# Substitutions in a nanobody against a Pseudoalteromonas DUF4760 protein

The target is a DUF4760 domain-containing protein from an unclassified Pseudoalteromonas, possibly just one domain of it: MRTNKMLAVHTKLITRKKMEYIQAIFGKDSSWFWSMCQFFVITITLIMVYQQVRIQRKSNMLQTLHKCDEKWGGNILLKCRSHASQDYIKGCLNLHEEEVILINFFEDLGLYVHEGILSKNIVWDSYSYYIERYWPLLEPAITERHASNGDESIGEKFKSLHEKMQKYSKKKKAPSGPFKKEELVSFAKHEQNLIVIESS

The starting nanobody, numbered sequentially rather than by an antibody scheme: EVQLVESGGGLVQAGGSLRLSCAASGSIFRFIAMRWYRQAPGKQRELVASISRDGTTIYVDSVKGRFTISRDNAENTLYLQMNSLKPEDTAVYYCWDNPPGSYPSGYWGQGTQVTVSS

Predicted complex (target, then binder):
Amino acid sequence: MRTNKMLAVHTKLITRKKMEYIQAIFGKDSSWFWSMCQFFVITITLIMVYQQVRIQRKSNMLQTLHKCDEKWGGNILLKCRSHASQDYIKGCLNLHEEEVILINFFEDLGLYVHEGILSKNIVWDSYSYYIERYWPLLEPAITERHASNGDESIGEKFKSLHEKMQKYSKKKKAPSGPFKKEELVSFAKHEQNLIVIESS
Amino acid sequence: EVQLVESGGGLVQAGGSLRLSCAASGSIFRFIAMRWYRQAPGKQRELVASISRDGTTIYVDSVKGRFTISRDNAENTLYLQMNSLKPEDTAVYYCWDNPPGSYPSGYWGQGTQVTVSS
């Protein structure tokens, strides 16, 4: 009876079939399978990265909007709005610190719209009334600063924002500029009266 | 003198509903942009929802699908329908608007307390 040799042959065949399965998954002929696994892992990773970026952008947008709303109603900007409006009524063409702070607020809004951090719709809905009136109110002083310094960078994003808001207002059939001088003087008179908070 | 007045807050069990309202005192208020903010104890104020004049809405992810912001332009009233309330929704809720000629601190309402018990 050749039982020991037949058992060795059966054991060797079972081991060889196990090795064939291992080579089908891990060997050279399995490159198709591992390429498919890589494709799914890469695809899932890209989906996850996309979702993380989307969530972060929305969080940034909401935080940015909150900061704008708090700053706009804050004592510093209320003083700057009143001061800039008084200077306009007086015909003053100097950009004092107060005007620069106010210009920088609108520059920041313009940047946020340009970079897609804030949607054009929400900035238009919340701030377009003031953007469209403060630009012509401040433009003479900005133009004087450009002429005297030769630096045209002051107010660049604010100007672009103003143009975007005007276009959006016309598209929405909402009241928009250009405004007459009498309208701007009336606006400035209302804005200079915003102040009652004690300066520190 | 324009003042935003929130109402509709209160104590509610988890899973319950509340409807917040925001109106201007004196009926001279004209809503332009309208938002709801909330401030939990010891936390910074955070945006909850915003609605534009054309009806476009924005929600923070934690309330999306549970809260609905709406406006009634005929009544000059802002609403926040809050469904499926959770204890983490406990906060003072403020409305916000940016109308022409706004009061220095009047962009924000006085707030209404919402408390959600477990």

Every structure and outcome here is computed, and none comes from measurement.

## 1. Y59W and W96N

With Y59W in CDR2 and W96N in CDR3, the mutant ranks far lower than the parent sequence, here the starting nanobody. Y59 hydrogen-bonds to target K58 through its backbone, and W96 rests against target D69. The mutant cannot be placed reliably on the target. Shrinking the tryptophan may leave a gap, though either substitution could be responsible.

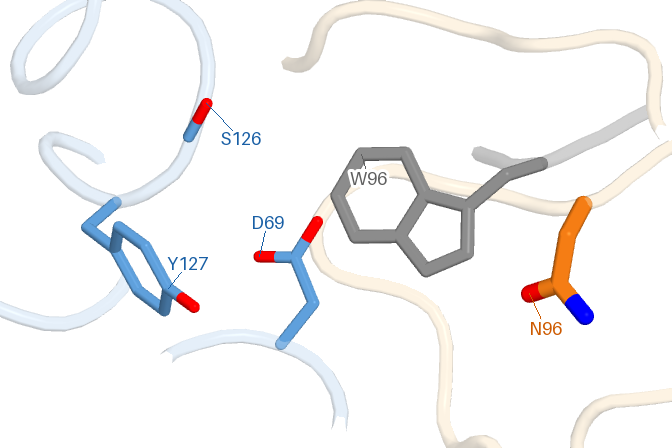
W96N with target D69, S126 and Y127; close-ups show the old side chain in gray, the new one in orange and target residues in blue. The close-ups each come from a single predicted structure, whose polar contacts are dashed; the text goes by what most predictions agree on, which may be fewer bonds.

## 2. R53L and S102I

Combining R53L in CDR2 with S102I in CDR3 gives a lower rank. R53 lies against target W124 and holds target D125 by a salt bridge and a backbone hydrogen bond. Uncharged leucine only grazes D125, a plausible cost. Position 102 stays peripheral, trading faint contact with target Y130 and L194 for H190.

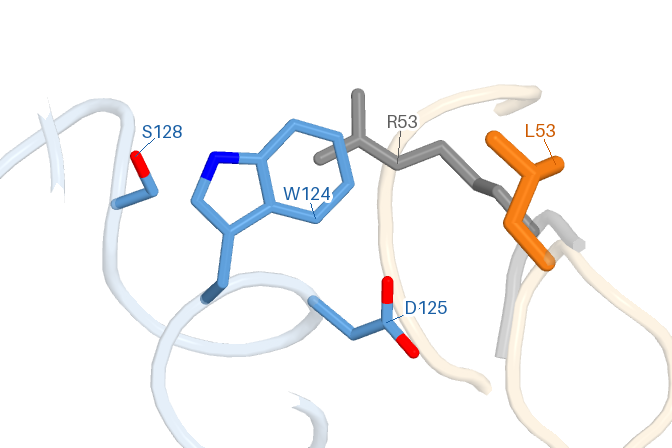
R53L with target W124, D125 and S128.

## 3. D54Y and I58K

The CDR2 pair D54Y and I58K is predicted to bind far more weakly. In the parent sequence, D54 forms a salt bridge with target K172, and I58 sits against target I122. No dependable complex emerges for the mutant. Losing the acid could hurt, as could pressing a charged lysine against a hydrophobic side chain.

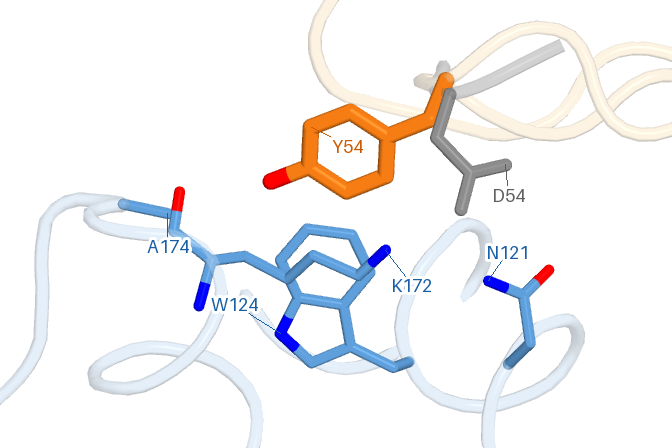
D54Y overlaid on the parent pose, with target N121, W124, K172 and A174.

## 4. D54H and Y59Q

D54H and Y59Q together rank lower. H54 gives up the salt bridge to target K172 and only brushes target W124 and D125. Q59 keeps the hydrogen bond to target K58, as a backbone contact can. New hydrogen bonds from binder S105 to target R81 and Y130 do not rescue the mutant. Position 54 is the likelier source of the loss.

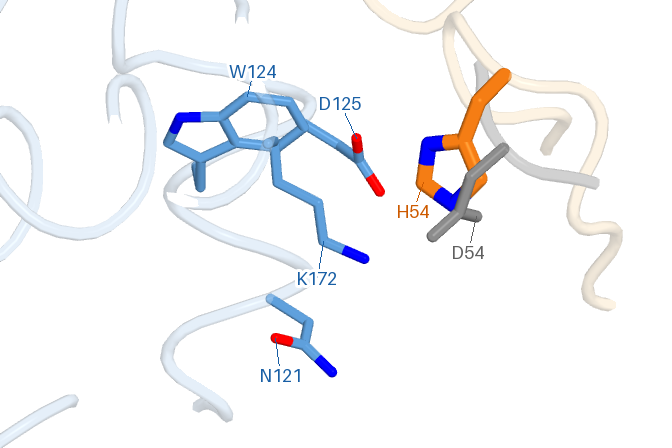
D54H with target N121, W124, D125 and K172.

## 5. A33V and D54Y

When A33V in CDR1 accompanies D54Y, the rank falls far below that of the parent sequence. A33 fits against target D125 and S126, where branched valine may lack room. The mutant's binding mode is unresolved. Both mutants carrying Y54 fare this way, which casts suspicion on the tyrosine without isolating it.

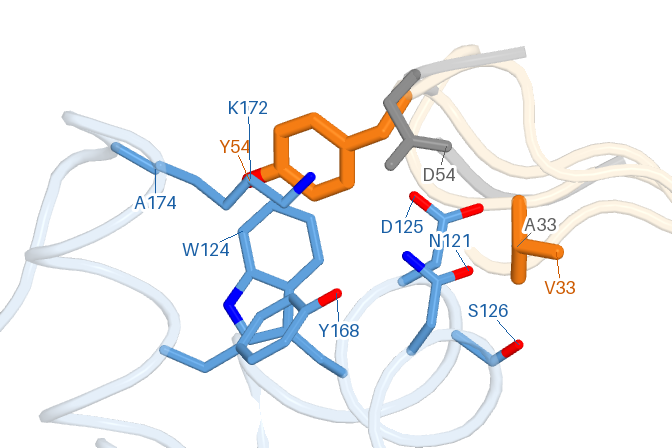
D54Y and A33V overlaid on the parent pose, with target N121, W124, D125, S126, Y168, K172 and A174.

## 6. R35S and N98W

R35S in CDR1 plus N98W in CDR3 yields far weaker predicted binding. R35 lies along target L65, forms a salt bridge with D69 and hydrogen-bonds to S126. N98 hydrogen-bonds to target W72 and the S126 backbone while touching Y130. No credible complex is found, perhaps because serine is too short for the first role and tryptophan too bulky for the second.

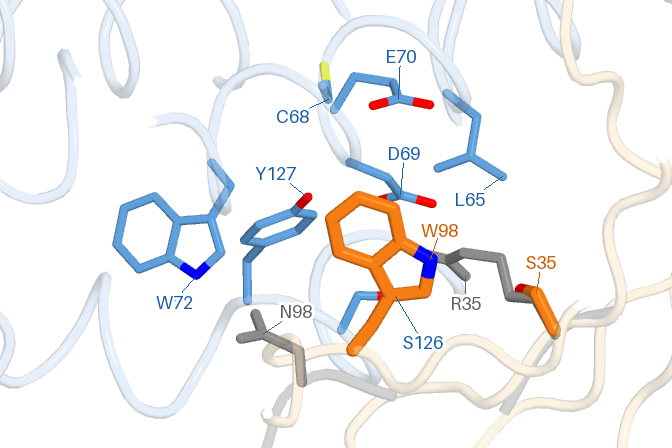
N98W and R35S overlaid on the parent pose, with target L65, C68, D69, E70, W72, S126 and Y127.

## 7. I32N and P100Y

The mutant carrying I32N in CDR1 and P100Y in CDR3 ranks lower. Position 32 stays at the fringe of target D125, now also skimming S126, and Y100 meets target Y129 just as proline does. These contacts do not explain the drop. Proline's rigidity or isoleucine's hydrophobicity may help shape the loops.

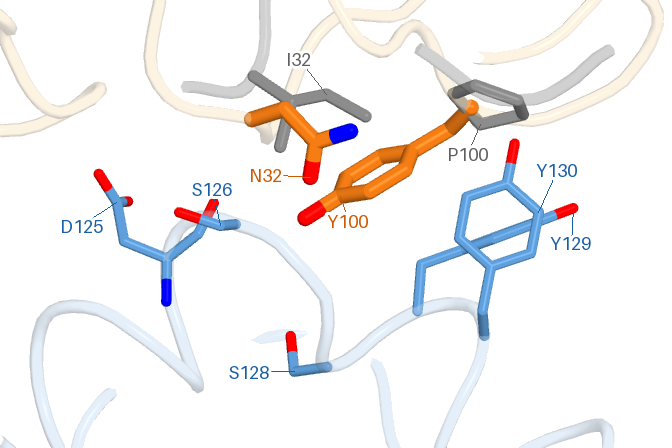
P100Y and I32N with target D125, S126, S128, Y129 and Y130.

## 8. R35L and I58G

R35L with I58G is predicted to bind far more weakly. Leucine could in principle cover target L65, but it cannot reproduce arginine's polar bonds to target D69 and S126. Glycine removes the side chain that meets target I122. With the mutant's placement uncertain, the two costs cannot be separated.

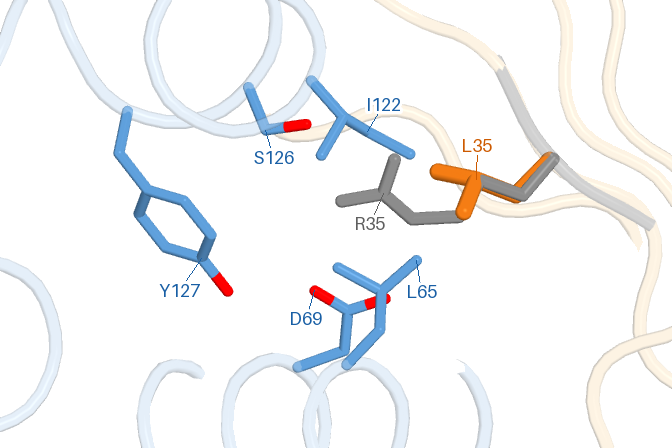
R35L overlaid on the parent pose, with target L65, D69, I122, S126 and Y127.

## 9. N98T and P104L

Two CDR3 substitutions, N98T and P104L, send the rank far lower. P104 has only glancing contact with target L78 and L194, whereas N98 links target W72 and S126. The mutant has no trustworthy docked structure. Threonine is polar but may be too short to make both hydrogen bonds, and losing proline may loosen the loop.

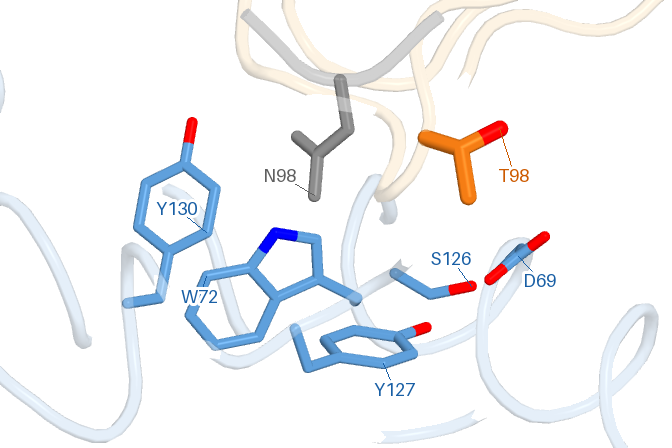
N98T with target D69, W72, S126, Y127 and Y130.

## 10. I32L and Y107N

With I32L in CDR1 and Y107N in CDR3, the mutant ranks higher. I32 hardly reaches target D125, while L32 settles against target Y129, a suitable aromatic partner for leucine. Y107 lies against target W72 and G73 and hydrogen-bonds to R81; N107 keeps only slight contact with the first two. Binder S52 also eases away from target D125.

The new hydrophobic contact may outweigh these losses, but neither substitution is tested alone. Both pass into the parent sequence.

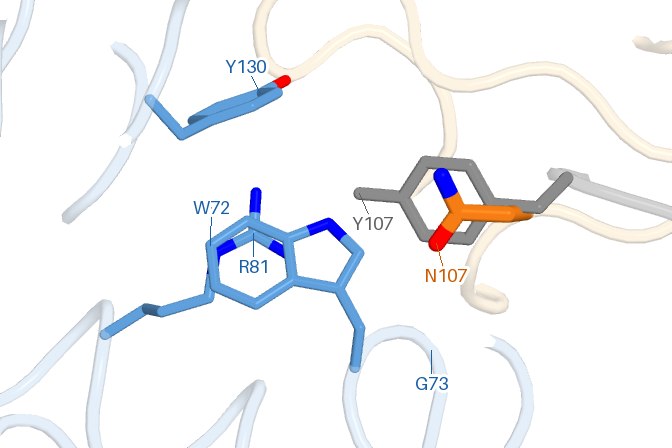
Y107N with target W72, G73, R81 and Y130.

## 11. S52G and T56S

The CDR2 substitutions S52G and T56S give tighter predicted binding. G52, like serine, only skirts target D125. T56 makes no consistent contact, while S56 lightly touches target N121 and D125. Binder R53 now nestles against D125, although binder D54 also approaches that acid and binder L47 leaves target L62.

Smaller side chains may let the loop sit closer. Both substitutions join the parent sequence.

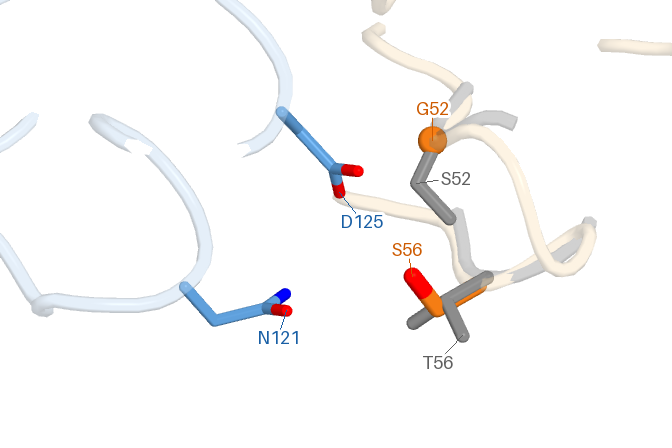
S52G and T56S with target N121 and D125.

## 12. F31P and N98L

F31P in CDR1 and N98L in CDR3 lower the rank. F31 now rests against target Y129 in the parent sequence, and proline loses that contact. L98 fits against target W72, S126 and Y127 and makes a backbone hydrogen bond to Y130, but lacks asparagine's hydrogen bonds to W72 and S126. The nanobody shifts on the target, and the new packing apparently fails to repay these losses.

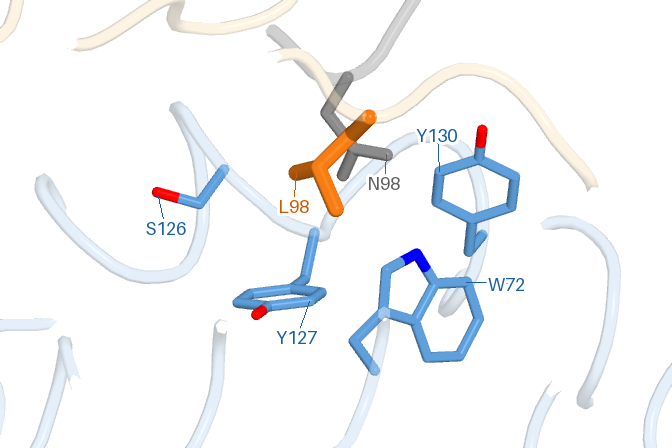
N98L with target W72, S126, Y127 and Y130.

## 13. R35G and P100L

The mutant with R35G and P100L ranks far lower. Glycine offers nothing to replace arginine's contacts with target L65, D69 and S126, and leucine removes the rigid ring beside target Y129. The complex cannot be modelled with confidence. Earlier results make position 35 the stronger suspect, though position 100 may contribute.

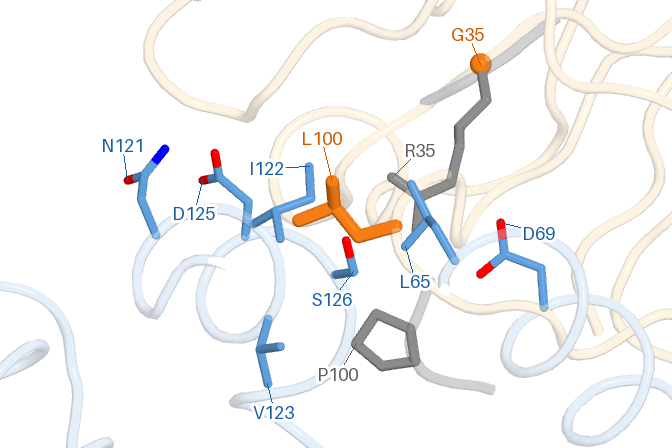
P100L and R35G overlaid on the parent pose, with target L65, D69, N121, I122, V123, D125 and S126.

## 14. R35V and P104F

Predicted binding is far weaker with R35V and P104F. P104 makes no lasting target contact in this parent sequence, so any role it has is probably in loop shape. Valine cannot supply the salt bridge to target D69, and no reliable binding mode appears. Serine, leucine, glycine and valine at position 35 all share this result, each alongside a different second substitution.

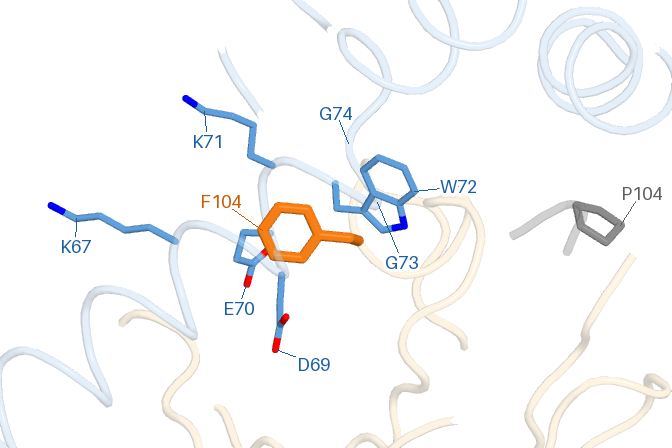
P104F overlaid on the parent pose, with target K67, D69, E70, K71, W72, G73 and G74.

## 15. S56T and Y103W

S56T in CDR2 with Y103W in CDR3 leaves the rank about level. The restored threonine still brushes target N121 but no longer D125. W103 reaches target I197, where tyrosine has no regular partner, while binder I58 loses contact with target M61. These changes may cancel, or may each matter little. The parent sequence is retained.

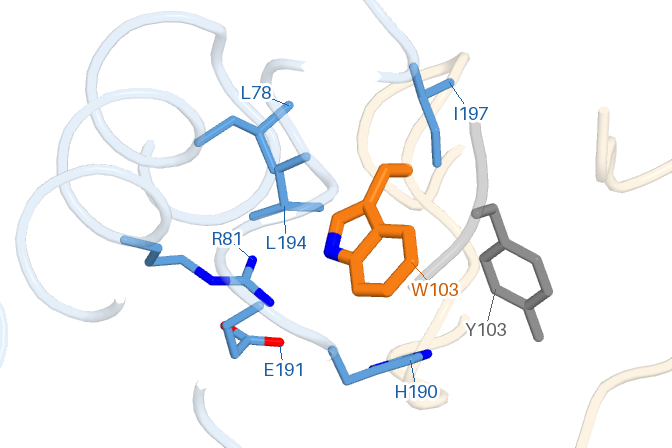
Y103W with target L78, R81, H190, E191, L194 and I197.

## What the predictions favor

The best design carries I32L, S52G, T56S and Y107N, and ranks far higher than the starting nanobody: EVQLVESGGGLVQAGGSLRLSCAASGSIFRFLAMRWYRQAPGKQRELVASIGRDGSTIYVDSVKGRFTISRDNAENTLYLQMNSLKPEDTAVYYCWDNPPGSYPSGNWGQGTQVTVSS

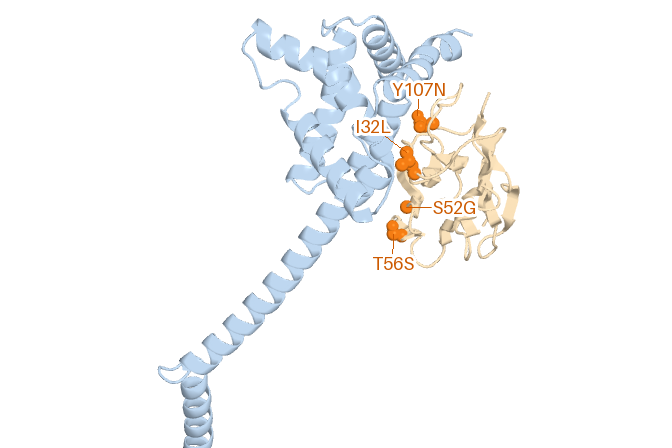
The final complex, with the target in pale blue, the nanobody in pale orange and side chains that differ from the start as orange spheres.

The confidently modelled interface covers a largely helical target surface. At its acidic patch, the predictions favor arginines: binder R35 pairs with target D69, and framework R45 with target E70. Binder Y37, W96 and W108 add aromatic packing around these acids. Nearby, binder I58 and V60 meet hydrophobic target M61 and L62, while binder D61 pairs with target K58.

Around target W124 and D125, the favored arrangement is arginine at binder position 53 with small residues at 33 and 52. Serine and threonine both appear acceptable at 56. Aspartate at 54 fares better than the mutants with tyrosine or histidine, yet its salt bridge to target K172 is absent from the final model, so that bond cannot be the whole explanation.

The target's aromatic residues appear to want both hydrogen bonds and nonpolar cover. Binder N98 bonds to target W72 and S126, the P99 backbone bonds to target Y130, and F31 and P100 lie against target Y129. Leucine at 32 accompanies a gain, although the final model does not retain its Y129 contact. Tyrosine at 107 is dispensable, with binder S102 now bonding to target R81.

The predictions argue most consistently against replacing R35 or N98, putting a ring at 54, or removing the CDR3 prolines at 100 and 104. Because substitutions come in pairs, each preference is an inference. The gains come from modest changes around a preserved polar core.